# Minibinder variants against bacterial adenylyl-sulfate kinase

Target, adenylyl-sulfate kinase: MSNIHPHATLPRQDKETLLGQSGVVLWFCGLSGSGKSTVAAGVERVLHQQGRFTIRLDGDNLRTGLNANLSFGDDDRLENIRRTAELAKILSQNGVIVLCSLITPRGIHRDLARGIIGPDFAEVYVKASYAACEARDVKGLYAKAAKGEVAHFTGRDSSFEEPQHADLVIDTEKLSVEDAVFEVLEFLSSRNAPV

Starting minibinder: MKAQHEEVRRRYKEAARVAERLFGRSSPEYKLLARRFDQESNAYFAWVALVQRGEPEASIEKNLARVKRAMALARETIRDILALQ

Here is the predicted structure of the unmutated complex.
């Protein structure tokens, strides 16, 4: 602590003026197969076409690099979330629109991310039941989990705690992906005025 | 539909300058104008993305209706602001 002395960087407002946008972190949480990454990708496409600069932080993608050394056990899930939140904070404090898609199965995980990121954090709960996600089984992961071929599978081997205080809830059993994307865009517009 | 969006965008920029000059960026007038253009922009580009990906016709038509409603509201607010100069 006392041996670390942070260096000053250009103010956030300078970065936001350069980019013509305000930084924010949309944290998409929910079960595998709930539609988190699909909704996040759709939001990304629209924002990009609008000329806004975004970065996606996807849990699966992060595990191919930054988080490659982390397993799916409880301690490593916590560390995965911590690293992702610290990265998202750096990006949003420099005016980037950050789209995070992670399962974040427990309330304490989502609280950790919120605590690290601060006011830029907005929790988007992509809601779908375990049964609906299992029926979709887009990657075959639910079938593998049923055979015991995937350790630490959320919803089967460890619980998912439904968010009580999400800033936005997207029920993909009721909404099409297109309607879900539109709702997220409308939420983002109501939160962040154009620069 | 592209030409209509570009016209709305052009007129929004003009109206935004008028609204800023007359009322300031913090005013309800400026904020409503910005909100209406944001709604149009969200709807338009979501529709473009659906068309480019070849999504089902029903989804494309639903979103086109959303674009038309958002354009109408944006045009109304733009017209109201430009009438003040």
């Amino acid at each position: 602590m006392s041996n670390i002395h942070p260096h000053a960087t250009l103010p956030r407002q300078d970065k936001e003026t350069l980019l013509g946008q305000s930084g924010v972190v949309l944290w998409f949480c929910g079960l595998s197969g709930s539609g988190k990454s699909t909704v996040a990708a759709g939001v990304e496409r629209v924002l990009h076409q609008q000329g806004r600069f975004t970065i996606r932080l996807d849990g699966d993608n992060l595990r191919t690099g930054l988080n490659a050394n982390l397993s799916f056990g409880d301690d490593d899930r916590l560390e995965n979330i911590r690293r992702t939140a610290e990265l998202a904070k750096i990006l949003s404090q420099n005016g980037v629109i950050v789209l995070c898609s992670l399962i974040t199965p427990r309330g304490i995980h989502r609280d950790l991310a919120r605590g690290i990121i601060g006011p830029d954090f907005a929790e988007v709960y992509v809601k779908a039941s375990y049964a609906a996600c299992e029926a979709r089984d887009v990657k075959g992961l639910y079938a593998k989990a049923a055979k015991g071929e995937v350790a630490h599978f959320t919803g089967r081997d460890s619980s998912f705690e439904e968010p009580q205080h999400a800033d936005l809830v997207i029920d993909t059993e009721k909404l099409s992906v297109e309607d879900a994307v539109f709702e997220v865009l409308e939420f983002l517009s109501s939160r962040n005025a154009p620069v | 539909m592209k030409a209509q969006h570009e016209e709305v965008r052009r007129r929004y920029k003009e109206a935004a300058r008028v609204a800023e000059r007359l009322f300031g960026r913090s005013s309800p007038e400026y904020k409503l104008l910005a909100r209406r253009f944001d709604q149009e922009s969200n709807a338009y580009f979501a529709w473009v993305a659906l068309v480019q990906r070849g999504e089902p016709e029903a989804s494309i038509e639903k979103n086109l209706a959303r674009v038309k409603r958002a354009m109408a509201l944006a045009r109304e607010t733009i017209r109201d602001i430009l009438a003040l100069q």

Every binding outcome here, like every structure, was computed rather than measured.

## Helices 2 and 3 and the surface around target Phe182

The first variant, D38Y + S59H, was predicted to impair binding severely. In the starting design, binder Asp38 on helix 2 lay against target Pro194, and binder Ser59 on helix 3 only grazed target Glu178. The variant could not be placed reliably on the target, and neither mutation could be blamed alone. The starting design remained the parent, the best design so far and the base for further mutations.

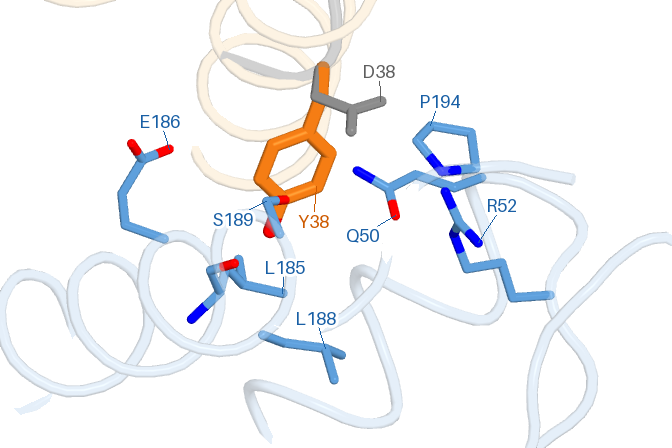
D38Y overlaid on the parent's pose, with the old side chain in gray, the new one in orange and target residues, including Ser189 and Pro194, in blue. Throughout, dashed lines are the polar contacts of just the one model drawn; only those that persist from model to model count as bonds in the text.

A46L was predicted to improve binding greatly. Binder Ala46, on helix 2, had scarcely reached target Val46, whereas leucine rested against both Val46 and Phe182 of the target. Hydrogen bonds also appeared from binder Gln39 to target Glu186 and from binder Ser59 to target Glu178. The longer side chain probably covered hydrophobic surface that a methyl group could not reach. This variant became the parent.

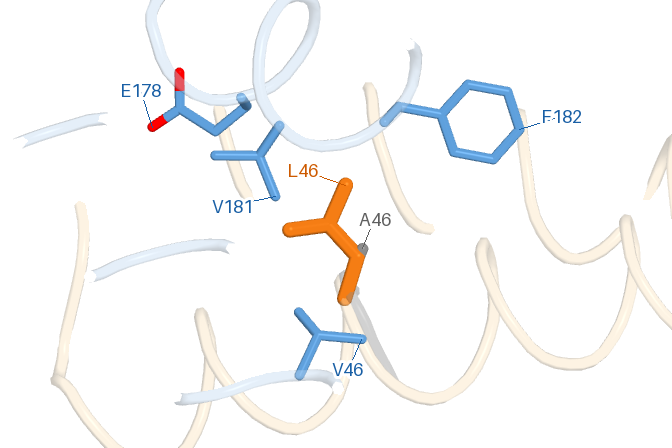
A46L among target Val46, Glu178, Val181 and Phe182.

On helix 3, N63F was predicted to impair binding. Binder Asn63 had only brushed target Glu178, while phenylalanine lay against target Glu178, Asp179 and Phe182. Binder Arg53 traded its packing with target Arg45 for a salt bridge to Glu178, and binder Ser59 lost its hydrogen bond to that glutamate. Covering acidic groups with a nonpolar ring may have cost more than the added contact returned. Asn63 was kept.

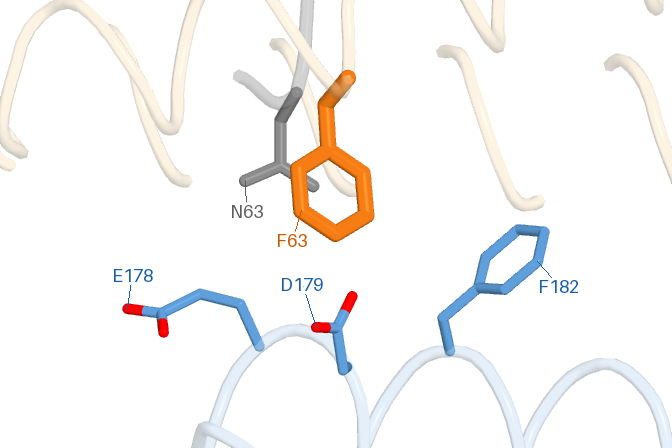
N63F beside target Glu178, Asp179 and Phe182.

A large impairment of binding was predicted for R66I. Binder Arg66, on helix 3, had formed a salt bridge with target Asp179 and leaned on target Phe182. With isoleucine, the model found no dependable arrangement of the complex. A short, uncharged side chain cannot pair with aspartate, which plausibly explained the loss, and the parent retained arginine.

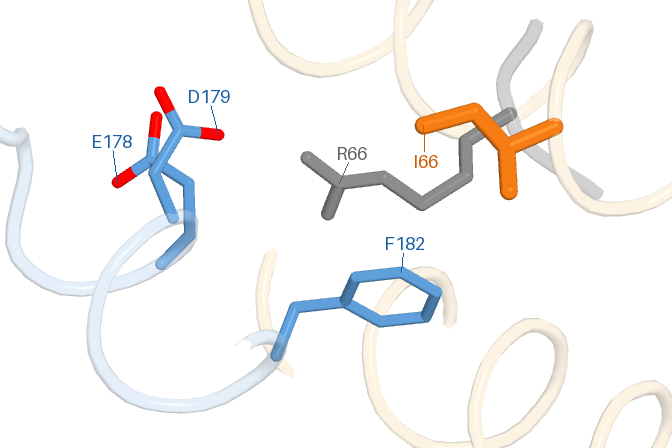
R66I near target Glu178, Asp179 and Phe182.

## The binder loop near target Glu178 and the face of helix 2

E55G was predicted to leave binding essentially unchanged. Binder Glu55, in the loop between helices 2 and 3, had held its negative charge near that of target Glu178, while glycine made no lasting contact. Binder Leu46 gained packing against target Glu178 and Val181, but binder Ser59 lost its hydrogen bond to Glu178. Any relief of repulsion was apparently small or offset, and the mutation was not carried forward.

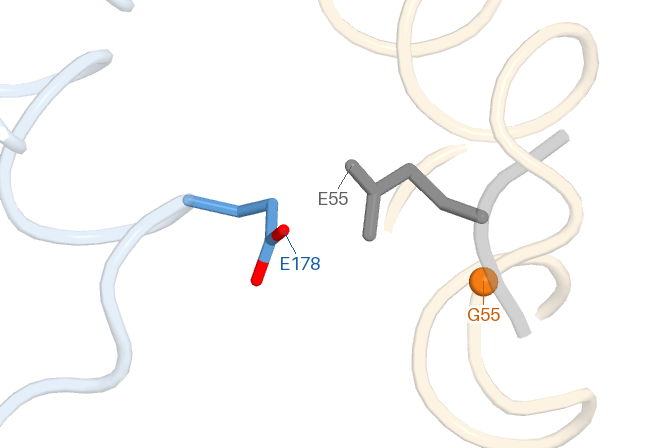
E55G next to target Glu178.

L46F was predicted to impair binding strongly. The binder's new ring kept leucine's contacts with target Val46 and Phe182 and also reached target Glu178 and Val181, but binder Asn42 lost its hydrogen bond to target Glu186. Phenylalanine may have been too bulky for the site, disturbing the polar contacts one helical turn away. Leucine stayed in the parent.

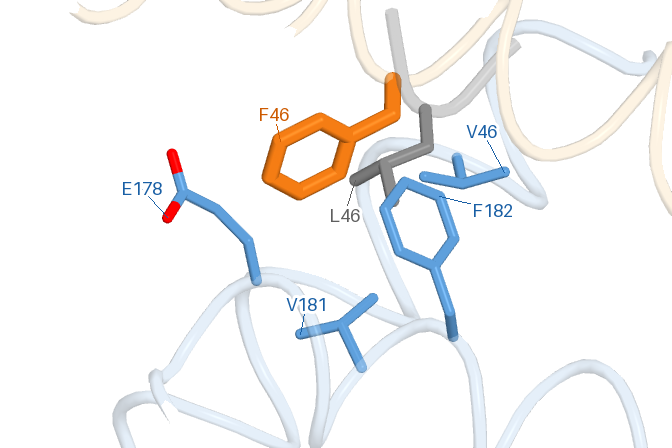
L46F with target Val46, Glu178, Val181 and Phe182.

Back in the loop, E55Y was predicted to impair binding. Tyrosine removed the like-charge pairing of binder Glu55 with target Glu178 and settled against that target residue instead. Since removing the charge with glycine had been neutral, the penalty probably came from the ring itself, perhaps by shielding the target's carboxylate from water. The parent was unchanged.

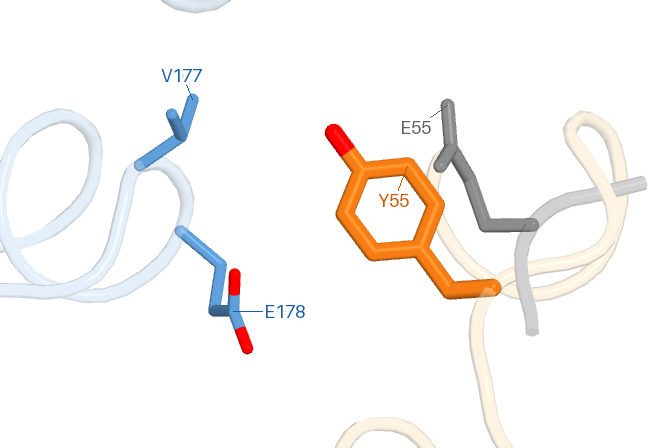
E55Y beside target Val177 and Glu178.

Together, D38G + F45V were predicted to impair binding markedly. Binder Asp38 rested against target Ser189 in this parent, whereas glycine only skimmed target Glu186 and Pro194. Valine kept the contacts of binder Phe45 with target Gln49 and Gln50 and added target Val46, but binder Gln52 lost its hydrogen bond to Gln49. Binder Tyr12 and Phe37 now met target Pro194, and binder Arg9 hydrogen-bonded to the backbone of target Val195. Both new residues tend to destabilize helices, and valine offers less surface than phenylalanine, so either mutation could have contributed. Neither was kept.

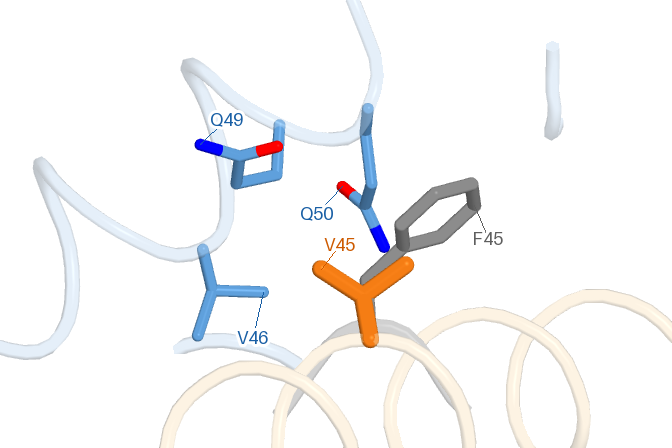
F45V facing target Val46, Gln49 and Gln50.

## The target helix from Glu178 to Ser189

R66Y was predicted to impair binding substantially. Tyrosine preserved the contact of binder Arg66 with target Phe182 but gave up the salt bridge to target Asp179, while binder Ala49 came to lie against target Arg45. Alongside the isoleucine result, this suggested that packing alone could not replace the positive charge. Arginine remained.

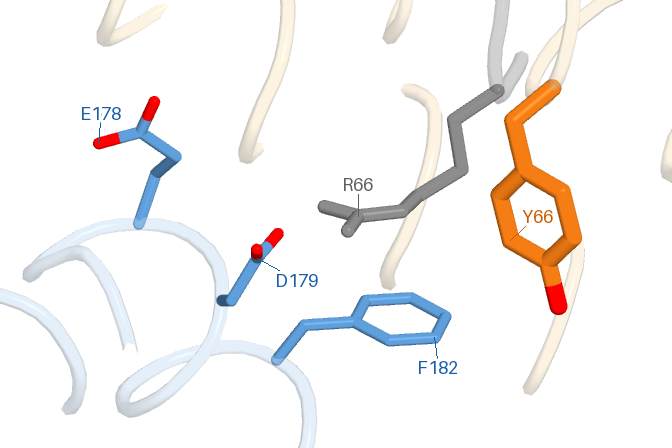
R66Y alongside target Glu178, Asp179 and Phe182.

For L50K + E55R, the prediction was sharply impaired binding. Lysine, like binder Leu50 on helix 2, lay against target Glu178, and it added a salt bridge to target Asp179. Binder Arg55 replaced repulsion from Glu178 with a salt bridge, binder Arg53 also paired with Glu178, and binder Asp38 paired with target Arg52. However, binder Leu46 left target Val46 for Glu178, and hydrogen bonds vanished between binder Gln39 and target Glu186 and between binder Asn42 and the backbone of target Leu185. The new charge pairs may have drawn helix 2 out of position, though the two mutations' effects could not be separated. Both were dropped.

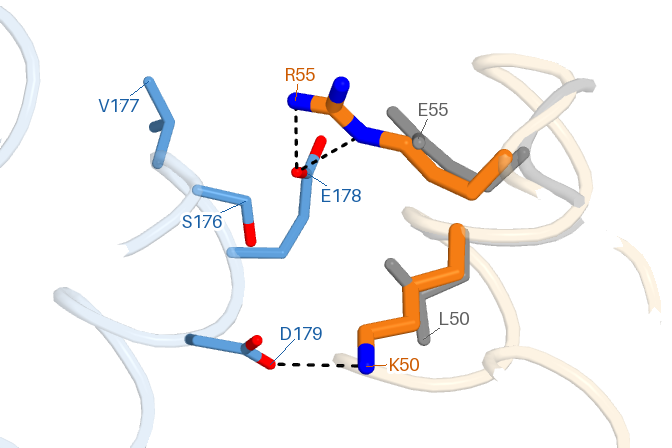
L50K + E55R near target Ser176, Val177, Glu178 and Asp179, with the parent overlaid on the variant's pose.

N42V was predicted to impair binding severely. From helix 2, binder Asn42 had hydrogen-bonded to target Gln50, Glu186 and Ser189 and to the backbone of target Leu185, while nestling against Leu185 and Phe182. The valine variant had no trustworthy placement. Valine is similar in size but its side chain cannot donate or accept hydrogen bonds, so the amide was probably what mattered. The parent kept Asn42.

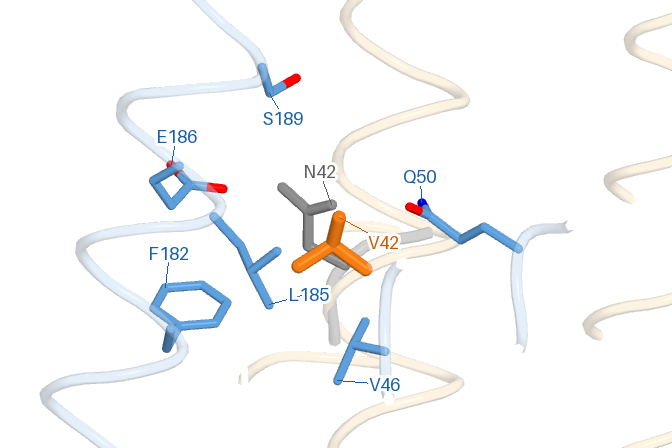
N42V surrounded by target Gln50, Phe182, Leu185, Glu186 and Ser189.

The loop mutations R25K + E55K were predicted to impair binding greatly. Binder Arg25 had made only glancing contact with target Pro194 and Val195, and binder Glu55 had sat near the like charge of target Glu178. The variant's position on the target was uncertain, and those peripheral contacts did not explain so large a loss. Neither lysine was retained.

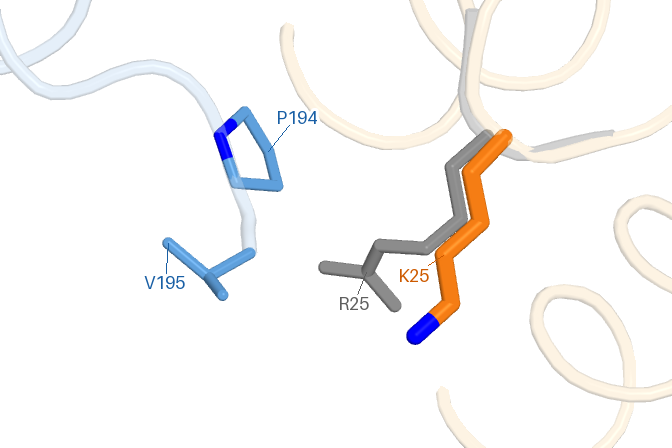
R25K near target Pro194 and Val195, with the variant overlaid on the parent's pose.

With L46I, predicted binding stayed about level. The binder's isoleucine kept leucine's contact with target Phe182 and exchanged target Val46 for Glu178, Val181 and Leu185. Binder Phe45 took up the Val46 contact, and binder Asp38 formed a salt bridge with target Arg52. In return, binder Asn42 and Gln52 lost their hydrogen bonds to the target's Leu185 backbone and Gln49, respectively, and binder Arg53 no longer rested on target Arg45. The site seemed to accept either medium-sized aliphatic side chain, and leucine stayed.

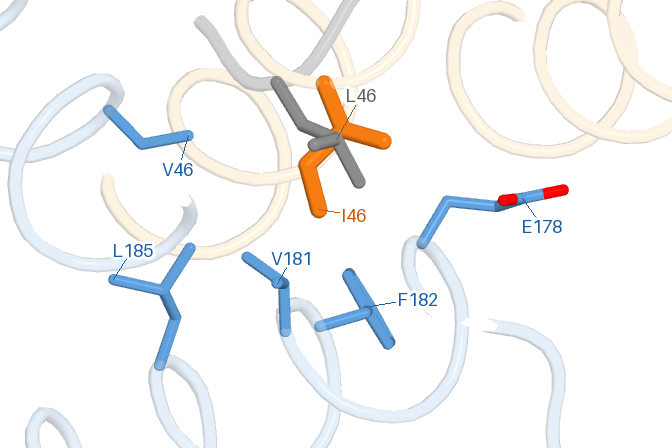
L46I among target Val46, Glu178, Val181, Phe182 and Leu185.

N42E + L50K was predicted to impair binding heavily. No reliable complex emerged to compare with the parent, in which binder Asn42 made its hydrogen bond network and binder Leu50 met target Glu178. Glutamate lacks asparagine's donor group and would bring a negative charge close to target Glu186. That was a plausible cause, but L50K had also appeared in another poor variant and could have shared the blame. The parent stood.

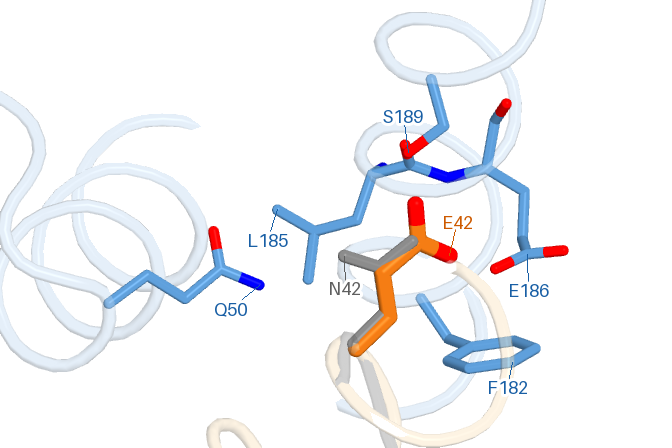
N42E overlaid on the parent's pose, with target Gln50, Phe182, Leu185, Glu186 and Ser189.

R66F was predicted to impair binding by a wide margin and was set aside. The model could not settle on a placement for this variant. Phenylalanine might in principle stack with target Phe182, but it cannot reproduce the salt bridge from binder Arg66 to target Asp179. Isoleucine, tyrosine and phenylalanine thus all pointed to a need for charge here.

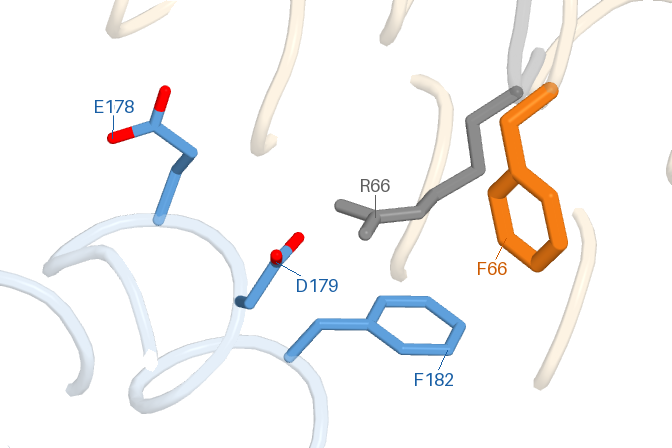
R66F close to target Glu178, Asp179 and Phe182.

## The flanks of helix 2 and neighboring positions

A steep impairment of binding was predicted for R25P + A43V. Proline lost the faint contacts of binder Arg25 with target Pro194 and Val195. On helix 2, valine pressed against target Phe182, which binder Ala43 had hardly reached. The contacts did not account for the result, although proline might have strained the loop or valine crowded the interface. Both mutations were discarded.

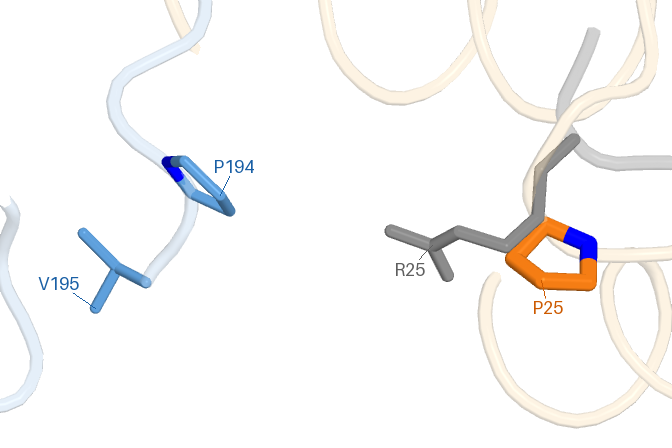
R25P beside target Pro194 and Val195.

Q39R was predicted to improve binding. Binder Gln39, on helix 2, had lain against target Glu186 and hydrogen-bonded to it. Arginine kept the packing, formed a salt bridge with Glu186 and also reached target Phe182. It probably suited this spot much as binder Arg66 suited its own, with a charged tip for an acidic residue and a long stem for the neighboring ring. This variant became the parent.

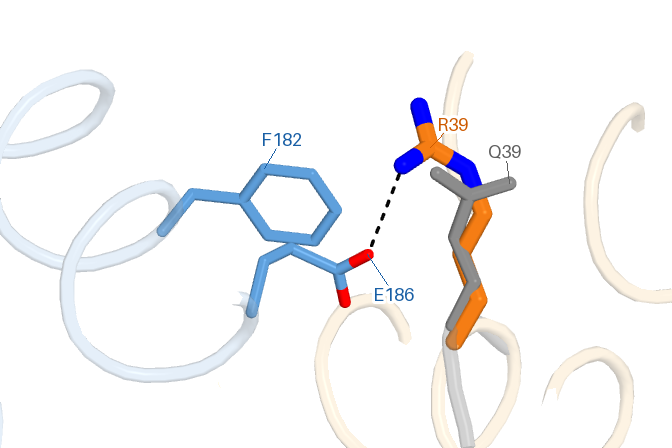
Q39R with target Phe182 and Glu186.

Added to that parent, A49D + S59T was predicted to improve binding. Binder Ala49, on helix 2, had made no consistent contact, whereas aspartate lay against target Arg45 and formed a salt bridge with it. On helix 3, threonine replaced the hydrogen bond from binder Ser59 to target Glu178 with packing against the same residue. The new charge pair was a plausible benefit, but neither mutation was tested alone, so the credit belonged to the pair. Both were carried forward.

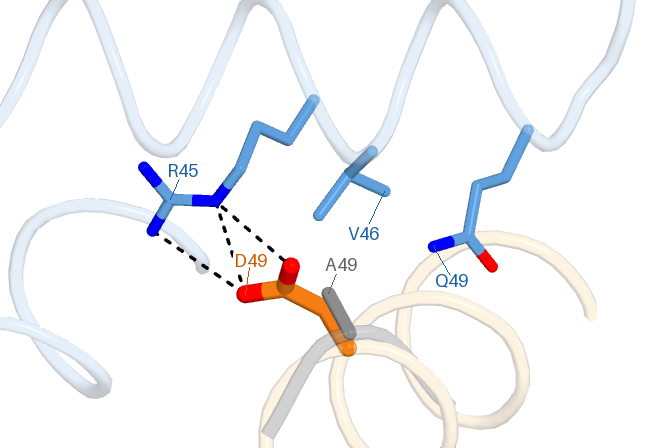
A49D facing target Arg45, Val46 and Gln49.

## The whole interface

The best design overall carried Q39R + A46L + A49D + S59T. It was predicted to bind far better than the starting design, and its interface was modelled with confidence.

Final minibinder: MKAQHEEVRRRYKEAARVAERLFGRSSPEYKLLARRFDRESNAYFLWVDLVQRGEPEATIEKNLARVKRAMALARETIRDILALQ

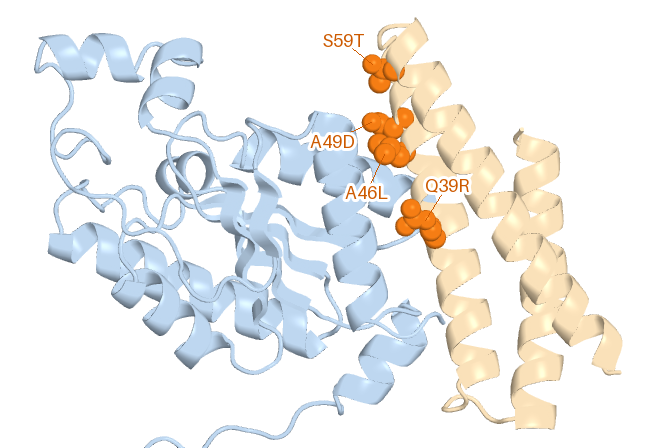
The final complex, with the target in pale blue, the binder in pale orange and the side chains that differ from the start as orange spheres.

The predictions favored a binder with a medium-sized aliphatic residue at position 46, leucine or isoleucine, on the hydrophobic patch around target Phe182. Alanine appeared too small there and phenylalanine too large. One turn away, they favored asparagine at binder position 42, hydrogen-bonding to target Gln50, Glu186, Ser189 and the Leu185 backbone.

Around this center, they favored arginine at binder positions 39 and 66, paired with target Glu186 and Asp179, respectively, and both touching Phe182. Binder Asp49, opposite target Arg45, and binder Thr59, against target Glu178, were favored as a pair. Binder Asp38 and Phe45 seemed worth retaining, although they were changed only in double mutants.

The predictions argued against hydrophobic replacements for binder Asn42 or Arg66, and against aromatic rings at binder positions 55 and 63 beside target Glu178. Variants that added positive charge at binder positions 50 or 55 also fared poorly, though each carried two mutations. Extra contacts alone did not ensure better predicted binding, and the favored variants were those that added packing or complementary charge while preserving the hydrogen bonds of binder Asn42.